Biochemist: The target is a bacterial NAD-dependent epimerase/dehydratase: MGNKGKILVTGGRGFIGVNLIQPLLQSRDVRVLDNLQRASPTGWQNQAADFFQGDVLEPGSLVPAFTDVPKVIHLAAYGSVVESVADPTSNFAVNVHGTLNVMNAAVEAGVERLIFASTGGALIGDATPPVDERSLPKPISPYGASKLCGEAYCHAFAKSYHLETVCLRFGNVYGPHSAHKKGAVTTFIKALMKDEPIVIYGDGSASRDYIHVEDLGSGIAAALEVPVEGSETFHLASGRETTVLELADILRQVAGKPHHPIHFKAARRGEVSRNFATYEKARCAFGFKPKWRLEDGLAATWEWFISQGEHVFSVEATDS

The starting design is a 63-residue minibinder: MRRRRRREERRRLRRLIRRFRRLLRHFQNPMRTGENNSEFVKRLIRLYKQQIRRYERELRRLR

Co-folded model of the target and the binder:
């Protein structure tokens, strides 16, 4: 187990960051860079990681965090499709220009490897699932476009500046410390806790790939050490197609409210109808194998929300 | 501290120095970078030289 050097996690106080860092601290020195604007309200207060307050939009603020860092996990981003449609300029600034600032800082500091938090469905757009790393990206949102830009820069910087890069395309991530998120899992759990109807847009047949944050974190950690020739891209997904109605049904059963009302509203135009991926490339390259069954993972996530009580309703909703 | 921990740290520093020397050679070679005059590449060269000197000082302190 020798000293493998310090890991910098940008956005490390967000949902994925707090869940990723706790296991990493068992074997690695971890440093966190965050501007705290979209931090999780929970999960980081007792972590033994060095903290640097900085902003990807301010290149000078990054320099101290990148000193003596051989590997970077870049999570800092705006993660909302809806917000990106409403304000594409702000999305571009953080996700494209901010990523470029991080990559420049990494090259200047002599960083060996950067792990880029990409996305699956939003980047690929409309394609027949399961999608893989050979599926042609046709994003239909500024958010998806911004992540495709980040992947392109990762490949270009590996070729131009000797920065190894690994692009990881996340499925729909769920788990503890997600009370500030606006996704379907958080929204449905909160509706069940408040005894309010679950709202589904459309007929409930749209589908996604839900991956537990622990399984995602194990894939990110493995990517720190995977052999790579310059730049590589992997889907990190559960490989299971789950409809929105199926998700609601599982959560109703978990909450002990199998007849809890579901209200259907008009479908939103432009949403991808089916979105799930194979993880076969990650399995072959570094043994990636998601371990959580969705039913068990949703039950554990429900228990975490219950354990937080009314506190989860006082959290300002963001989608970082 | 332990002699083993000091030997491991010296080995780590030597590996880092070799890595930064490889990077430096890469960026000083115009056939590989395509543009030797770039202000960005010139800054990388300066920063890598500074880092090599820093690690060499650290290595000497661990005698």
């Amino acid at each position: 187990m020798g000293n493998k050097g310090k890991i910098l996690v940008t956005g490390g106080r967000g949902f994925i960051g707090v869940n990723l860092i706790q296991p990493l601290l068992q074997s690695r020195d971890v440093r966190v860079l965050d501007n705290l604007q979209r931090a999780s309200p929970t999960g980081w207060q007792n972590q033994a990681a060095d903290f640097f307050q900085g902003d990807v939009l301010e290149p000078g603020s990054l320099v101290p965090a990148f000193t003596d860092v051989p590997k970077v996990i870049h999570l800092a981003a705006y993660g909302s499709v809806v917000e990106s449609v409403a304000d594409p300029t702000s999305n571009f600034a953080v996700n494209v220009h901010g990523t470029l600032n991080v990559m420049n800082a990494a090259v200047e500091a002599g960083v060996e490897r950067l792990i880029f938090a990409s996305t699956g469905g939003a980047l690929i757009g409309d394609a027949t699932p399961p999608v893989d790393e050979r599926s042609l990206p046709k994003p239909i949102s500024p958010y998806g476009a911004s992540k495709l830009c980040g992947e392109a820069y990762c490949h270009a910087f590996a070729k131009s500046y000797h920065l190894e890069t690994v692009c990881l395309r996340f499925g729909n991530v769920y788990g503890p410390h997600s009370a500030h998120k606006k996704g379907a899992v958080t929204t449905f759990i909160k509706a069940l806790m408040k005894d309010e109807p679950i709202v589904i847009y459309g007929d409930g047949s749209a589908s996604r790939d839900y991956i537990h944050v622990e399984d995602l974190g194990s894939g990110i950690a493995a990517a720190l050490e995977v052999p790579v020739e310059g730049s590589e891209t992997f889907h990190l997904a559960s490989g299971r197609e789950t409809t929105v109605l199926e998700l609601a049904d599982i959560l109703r059963q978990v909450a002990g409210k199998p007849h809890h009302p579901i209200h259907f509203k008009a479908a939103r135009r432009g949403e991808v109808s089916r979105n799930f991926a194979t993880y076969e490339k990650a399995r072959c390259a570094f043994g990636f194998k998601p371990k959580w069954r969705l039913e068990d993972g949703l039950a554990a996530t429900w228990e975490w929300f219950i354990s937080q009580g009314e506190h989860v309703f006082s959290v300002e909703a963001t989608d970082s | 501290m332990r002699r083993r921990r000091r030997r491991e740290e010296r080995r780590r520093l030597r590996r880092l120095i070799r890595r930064f020397r490889r990077l430096l050679r890469h960026f000083q070679n115009p056939m590989r970078t395509g543009e030797n005059n770039s202000e960005f590449v010139k800054r990388l060269i300066r920063l890598y030289k500074q880092q090599i000197r820093r690690y060499e000082r650290e290595l000497r302190r661990l005698r």

How does it sit?

Structural biologist: The structures and binding effects here are all computed, not measured. The binder's first helix meets the target's Ala109 to Glu112, Tyr161 and His162, while its second meets Val107, Glu108, Tyr161 and Asp68. Each design is compared with the parent sequence, the best so far.

Biochemist: What do Arg12 to Tyr and Leu16 to Met do in the binder's first helix?

Structural biologist: Predicted affinity rises, and both enter the parent sequence. Neither old side chain had a steady contact. Tyr12 lies against the target's Asn3, Lys4 and Gly5, and Met16 grazes its Glu112. The ring may cover that loop better, though the changes' contributions can't be separated.

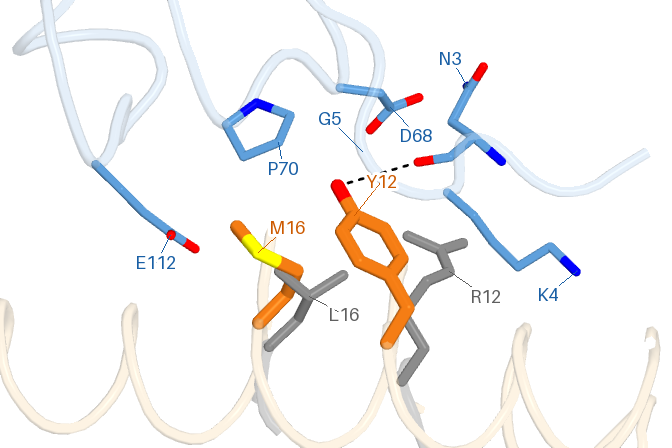
Arg12 to Tyr and Leu16 to Met near the target's Asn3 to Gly5 and Glu112, with old side chains gray, new ones orange and target residues blue. Only one of the repeated predictions is pictured each time, with dashes for its possible hydrogen bonds; only those that persist from model to model count as bonds in the text.

Biochemist: And Arg5 to Tyr, near the binder's N-terminus?

Structural biologist: Predicted affinity is about the same, so the parent sequence stays. Arginine only brushed the target's Met1, and tyrosine finds no lasting partner.

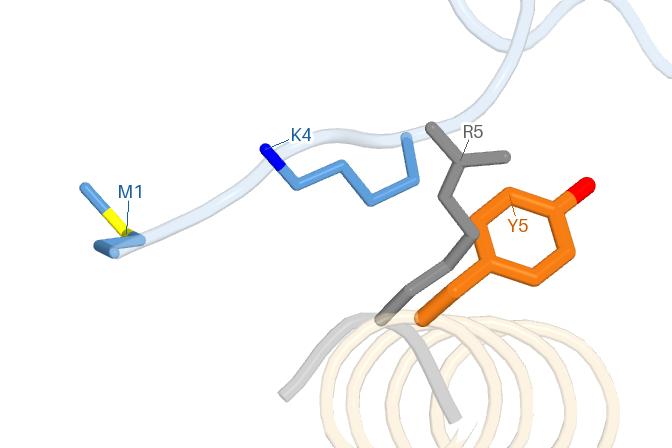
Arg5 to Tyr, with the target's Met1 and Lys4.

Biochemist: What about Arg15 to Asn with Phe20 to Tyr?

Structural biologist: The modelled interface deteriorates, and both are dropped. Short, neutral Asn15 loses the salt bridge to the target's Glu112. Tyr20 trades packing against the target's Ala109 and Gly110 for a hydrogen bond to the Ala109 backbone, and the binder's Tyr12 loses touch with the target's Asn3. The new bond apparently can't offset the losses.

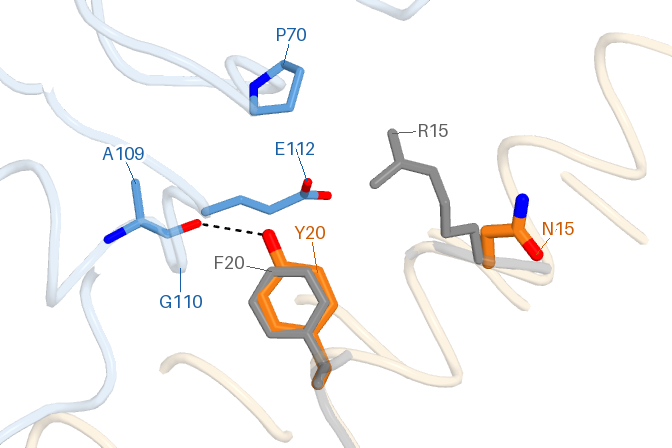
Arg15 to Asn and Phe20 to Tyr, with the target's Ala109, Gly110 and Glu112.

Biochemist: Suppose we take Arg19 to Asn and Phe27 to Tyr?

Structural biologist: They are predicted to destabilize the complex greatly, and aren't kept. Arg19 hydrogen-bonded to the target's backbone at Gly110, Val111 and His162, while Phe27 rested on its Tyr161. Asparagine may be too short, but with no reliable binding arrangement emerging, that is a guess.

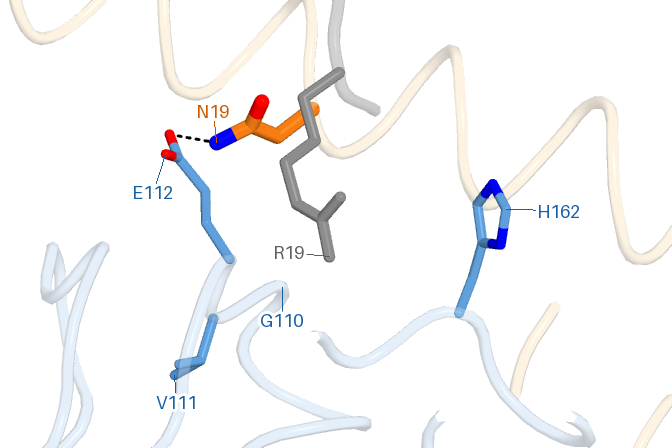
Arg19 to Asn, with the target's Gly110, Val111, Glu112 and His162.

Biochemist: How about Tyr12 to Phe, Arg15 to Lys and Arg19 to Glu?

Structural biologist: Predicted affinity falls sharply, so the parent sequence stands. The binder's placement is uncertain. The first two changes are conservative, whereas Glu19 would put negative charge where arginine lay against the target's Glu112. Repulsion is plausible, though any of the three could contribute.

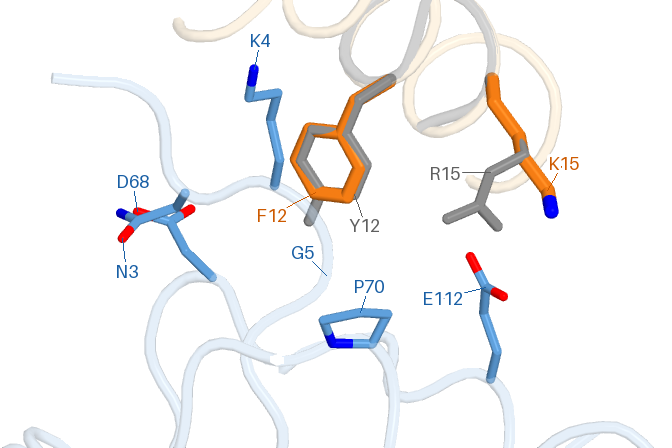
Tyr12 to Phe and Arg15 to Lys, laid onto the parent's pose, with the target's Asn3 to Gly5 and Glu112.

Biochemist: What happens with Glu8 to Asp in the first helix and Arg43 to Ala in the second?

Structural biologist: Predicted affinity is far lower, without a trustworthy pose, and neither carries forward. Glu8 had no stable contact, but Arg43 formed a salt bridge with the target's Glu108, which alanine cannot do. That seems the likelier cause, although aspartate also suits helices poorly.

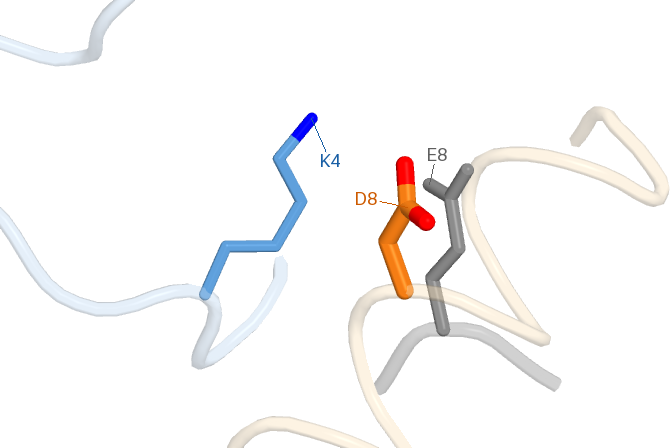
Glu8 to Asp, with the target's Lys4.

Biochemist: And His26 to Asn, Arg43 to Tyr and Tyr48 to Leu?

Structural biologist: The modelled interface deteriorates severely, and all are discarded. His26 hydrogen-bonded to the target's His162, Arg43 paired with its Glu108, and Tyr48 hydrogen-bonded to its Val107 backbone. Removing both the charge and the Tyr48 hydroxyl could be costly, but the pose is too doubtful to say.

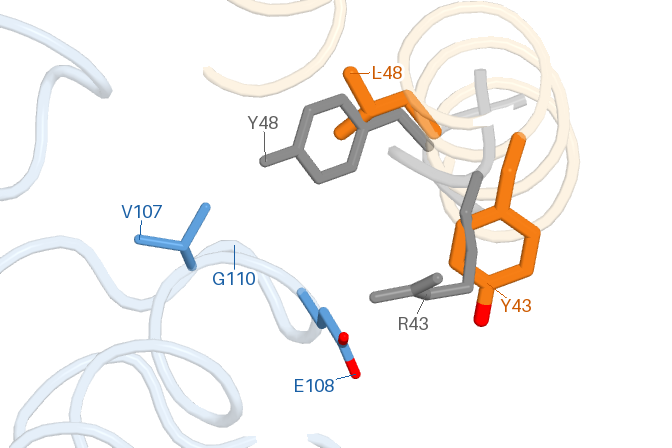
Arg43 to Tyr and Tyr48 to Leu, laid onto the parent's pose, with the target's Val107, Glu108 and Gly110.

Biochemist: What about His26 to Tyr, Pro30 to Leu and Phe40 to Trp?

Structural biologist: The trio is predicted to stabilize the complex and joins the parent sequence. In the second helix, Phe40 touched only the target's Tyr161; Trp40 also reaches its Asn104, Val107 and Glu108, hydrogen-bonding to the last. Tyr26 still lies against the target's His162 but loses the hydrogen bond, and position 30 remains without a steady partner. The larger indole, with its NH donor, is a likely contributor, though it never appears alone.

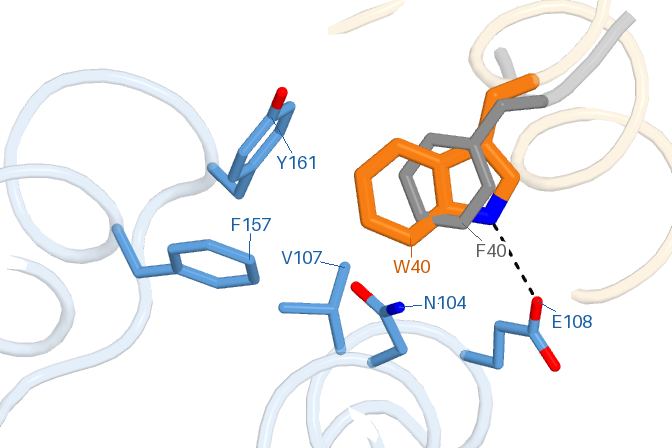
Phe40 to Trp, with the target's Asn104, Val107, Glu108 and Tyr161.

Biochemist: And Leu47 to Asp, in the second helix?

Structural biologist: Predicted affinity falls steeply, so leucine stays. It rested against the target's Glu108, and aspartate would probably replace that nonpolar contact with charge repulsion. No dependable pose is available to confirm this.

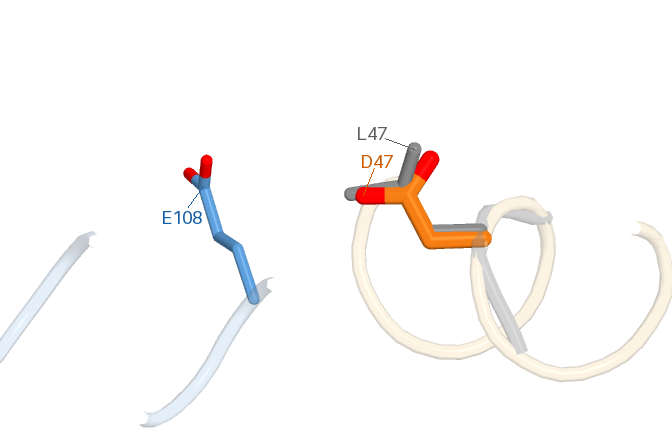
Leu47 to Asp, laid onto the parent's pose, with the target's Glu108.

Biochemist: How do Arg43 to Lys and Tyr55 to Phe fare?

Structural biologist: Predicted affinity is essentially unchanged, and the parent sequence remains. Lysine preserves the salt bridge to the target's Glu108, suggesting that positive charge is what matters there. Phe55 gives up the hydrogen bond to the target's Asp68, apparently at little cost in this pairing.

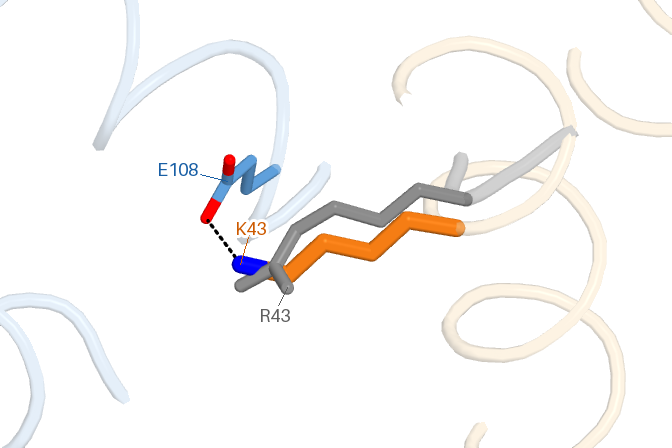
Arg43 to Lys, with the target's Glu108.

Biochemist: What of Glu9 to Arg and Arg19 to His, in the first helix?

Structural biologist: The modelled interface improves, and both are kept. Arg9 settles against the target's Asn3, which glutamate only skimmed. His19 retains the packing against the target's Glu112 but, of arginine's backbone hydrogen bonds, only the one to Gly110. The binder's Tyr12 and Met16 now reach the target's Pro70, and Met16 sits against its Glu112, so a snugger fit may outweigh the lost bonds.

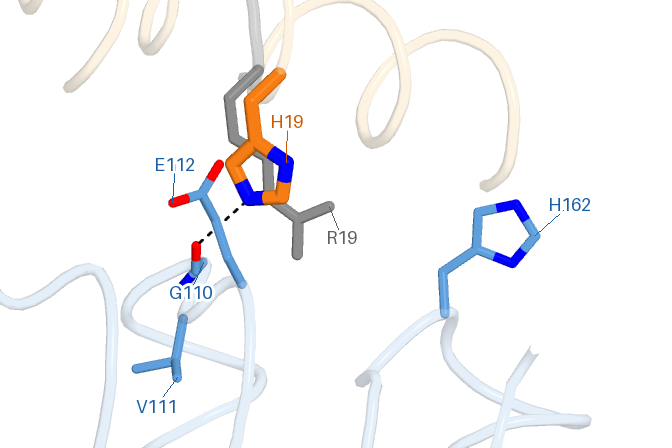
Arg19 to His, with the target's Gly110, Val111, Glu112 and His162.

Biochemist: And Arg15 to Leu?

Structural biologist: Predicted affinity is much lower, so arginine is retained. The salt bridge to the target's Glu112 disappears. The binder's Tyr12 and Met16 also leave the target's Pro70, and Glu8 leaves its Asn3, suggesting that the bridge holds this stretch of helix in place.

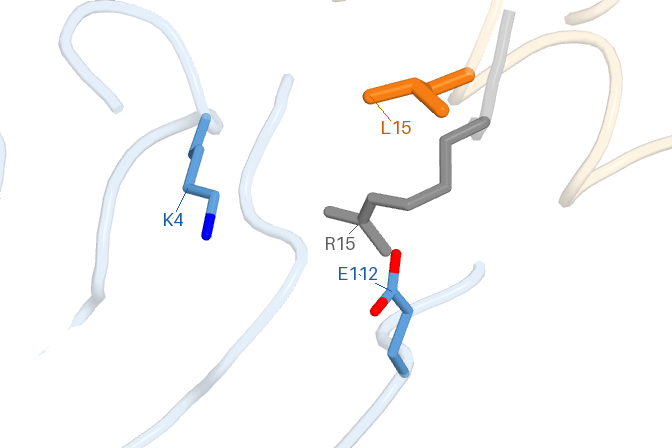
Arg15 to Leu, with the target's Lys4 and Glu112.

Biochemist: What about Leu44 to Tyr with Gln51 to Val, in the second helix?

Structural biologist: The pair is predicted to destabilize the complex badly and is set aside. Leu44 nestled against the target's Val107 and Glu108, and Gln51 hydrogen-bonded to its Asp68. Tyrosine may be too bulky, and valine's side chain cannot hydrogen-bond, but the uncertain pose leaves the cause open.

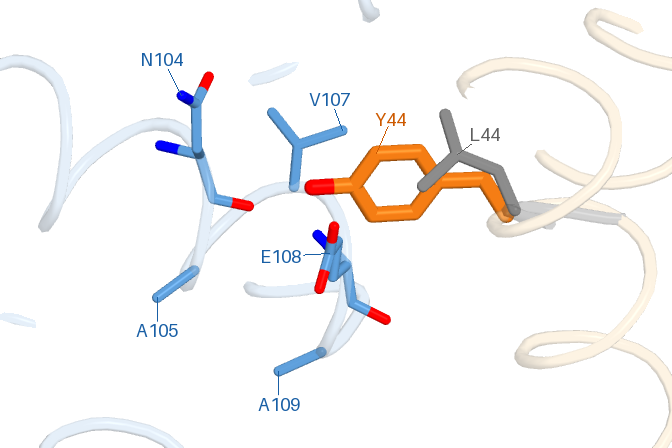
Leu44 to Tyr, laid onto the parent's pose, with the target's Val107, Glu108 and Ala109.

Biochemist: And Met16 to Arg?

Structural biologist: Predicted affinity rises, and it enters the parent sequence. Methionine lay against the target's Pro70 and Glu112. Arginine keeps the Pro70 contact, forms a salt bridge with Glu112 and hydrogen-bonds to the target's Gly110 backbone. These gains seem to outweigh the binder's Tyr12 and Leu23 losing contact with Pro70 and Gly110, respectively.

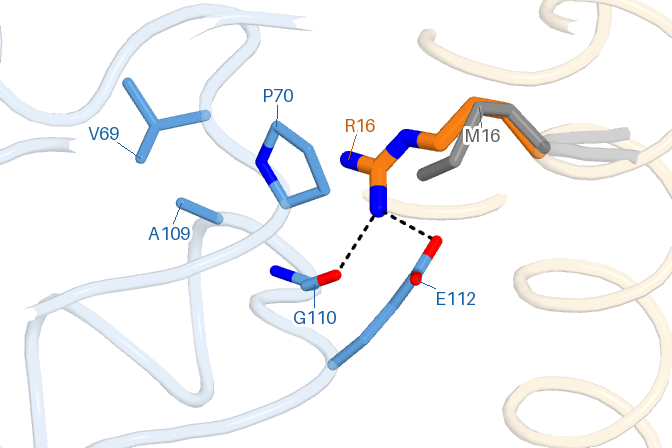
Met16 to Arg, with the target's Pro70, Gly110 and Glu112.

Biochemist: Which design is best overall?

Structural biologist: That one, with a confidently modelled interface and far higher predicted affinity than the start: MRRRRRRERRRYLRRRIRHFRRLLRYFQNLMRTGENNSEWVKRLIRLYKQQIRRYERELRRLR

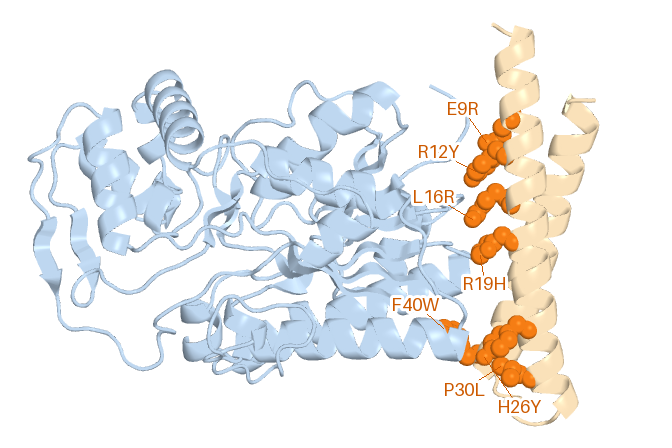
The final complex, with the target pale blue, the binder pale orange and side chains that differ from the start as orange spheres.

Biochemist: So what does this target want?

Structural biologist: The predictions favor positive charge facing its glutamates: binder Arg15 and Arg16 at Glu112, and arginine or lysine at 43 beside Glu108. They favor leucines at binder positions 44 and 47 against the target's Val107 and Glu108, and rings at 12, 20, 26, 27 and 40 covering its loops and helix ends. The binder's His19 and Tyr48 supply hydrogen bonds to the target's backbone at Gly110 and Val107.

Avoid removing the charge at binder position 15 or placing aspartate at 47. On weaker evidence from combined changes, avoid asparagine or glutamate at 19, a neutral residue at 43 and a bulky ring at 44.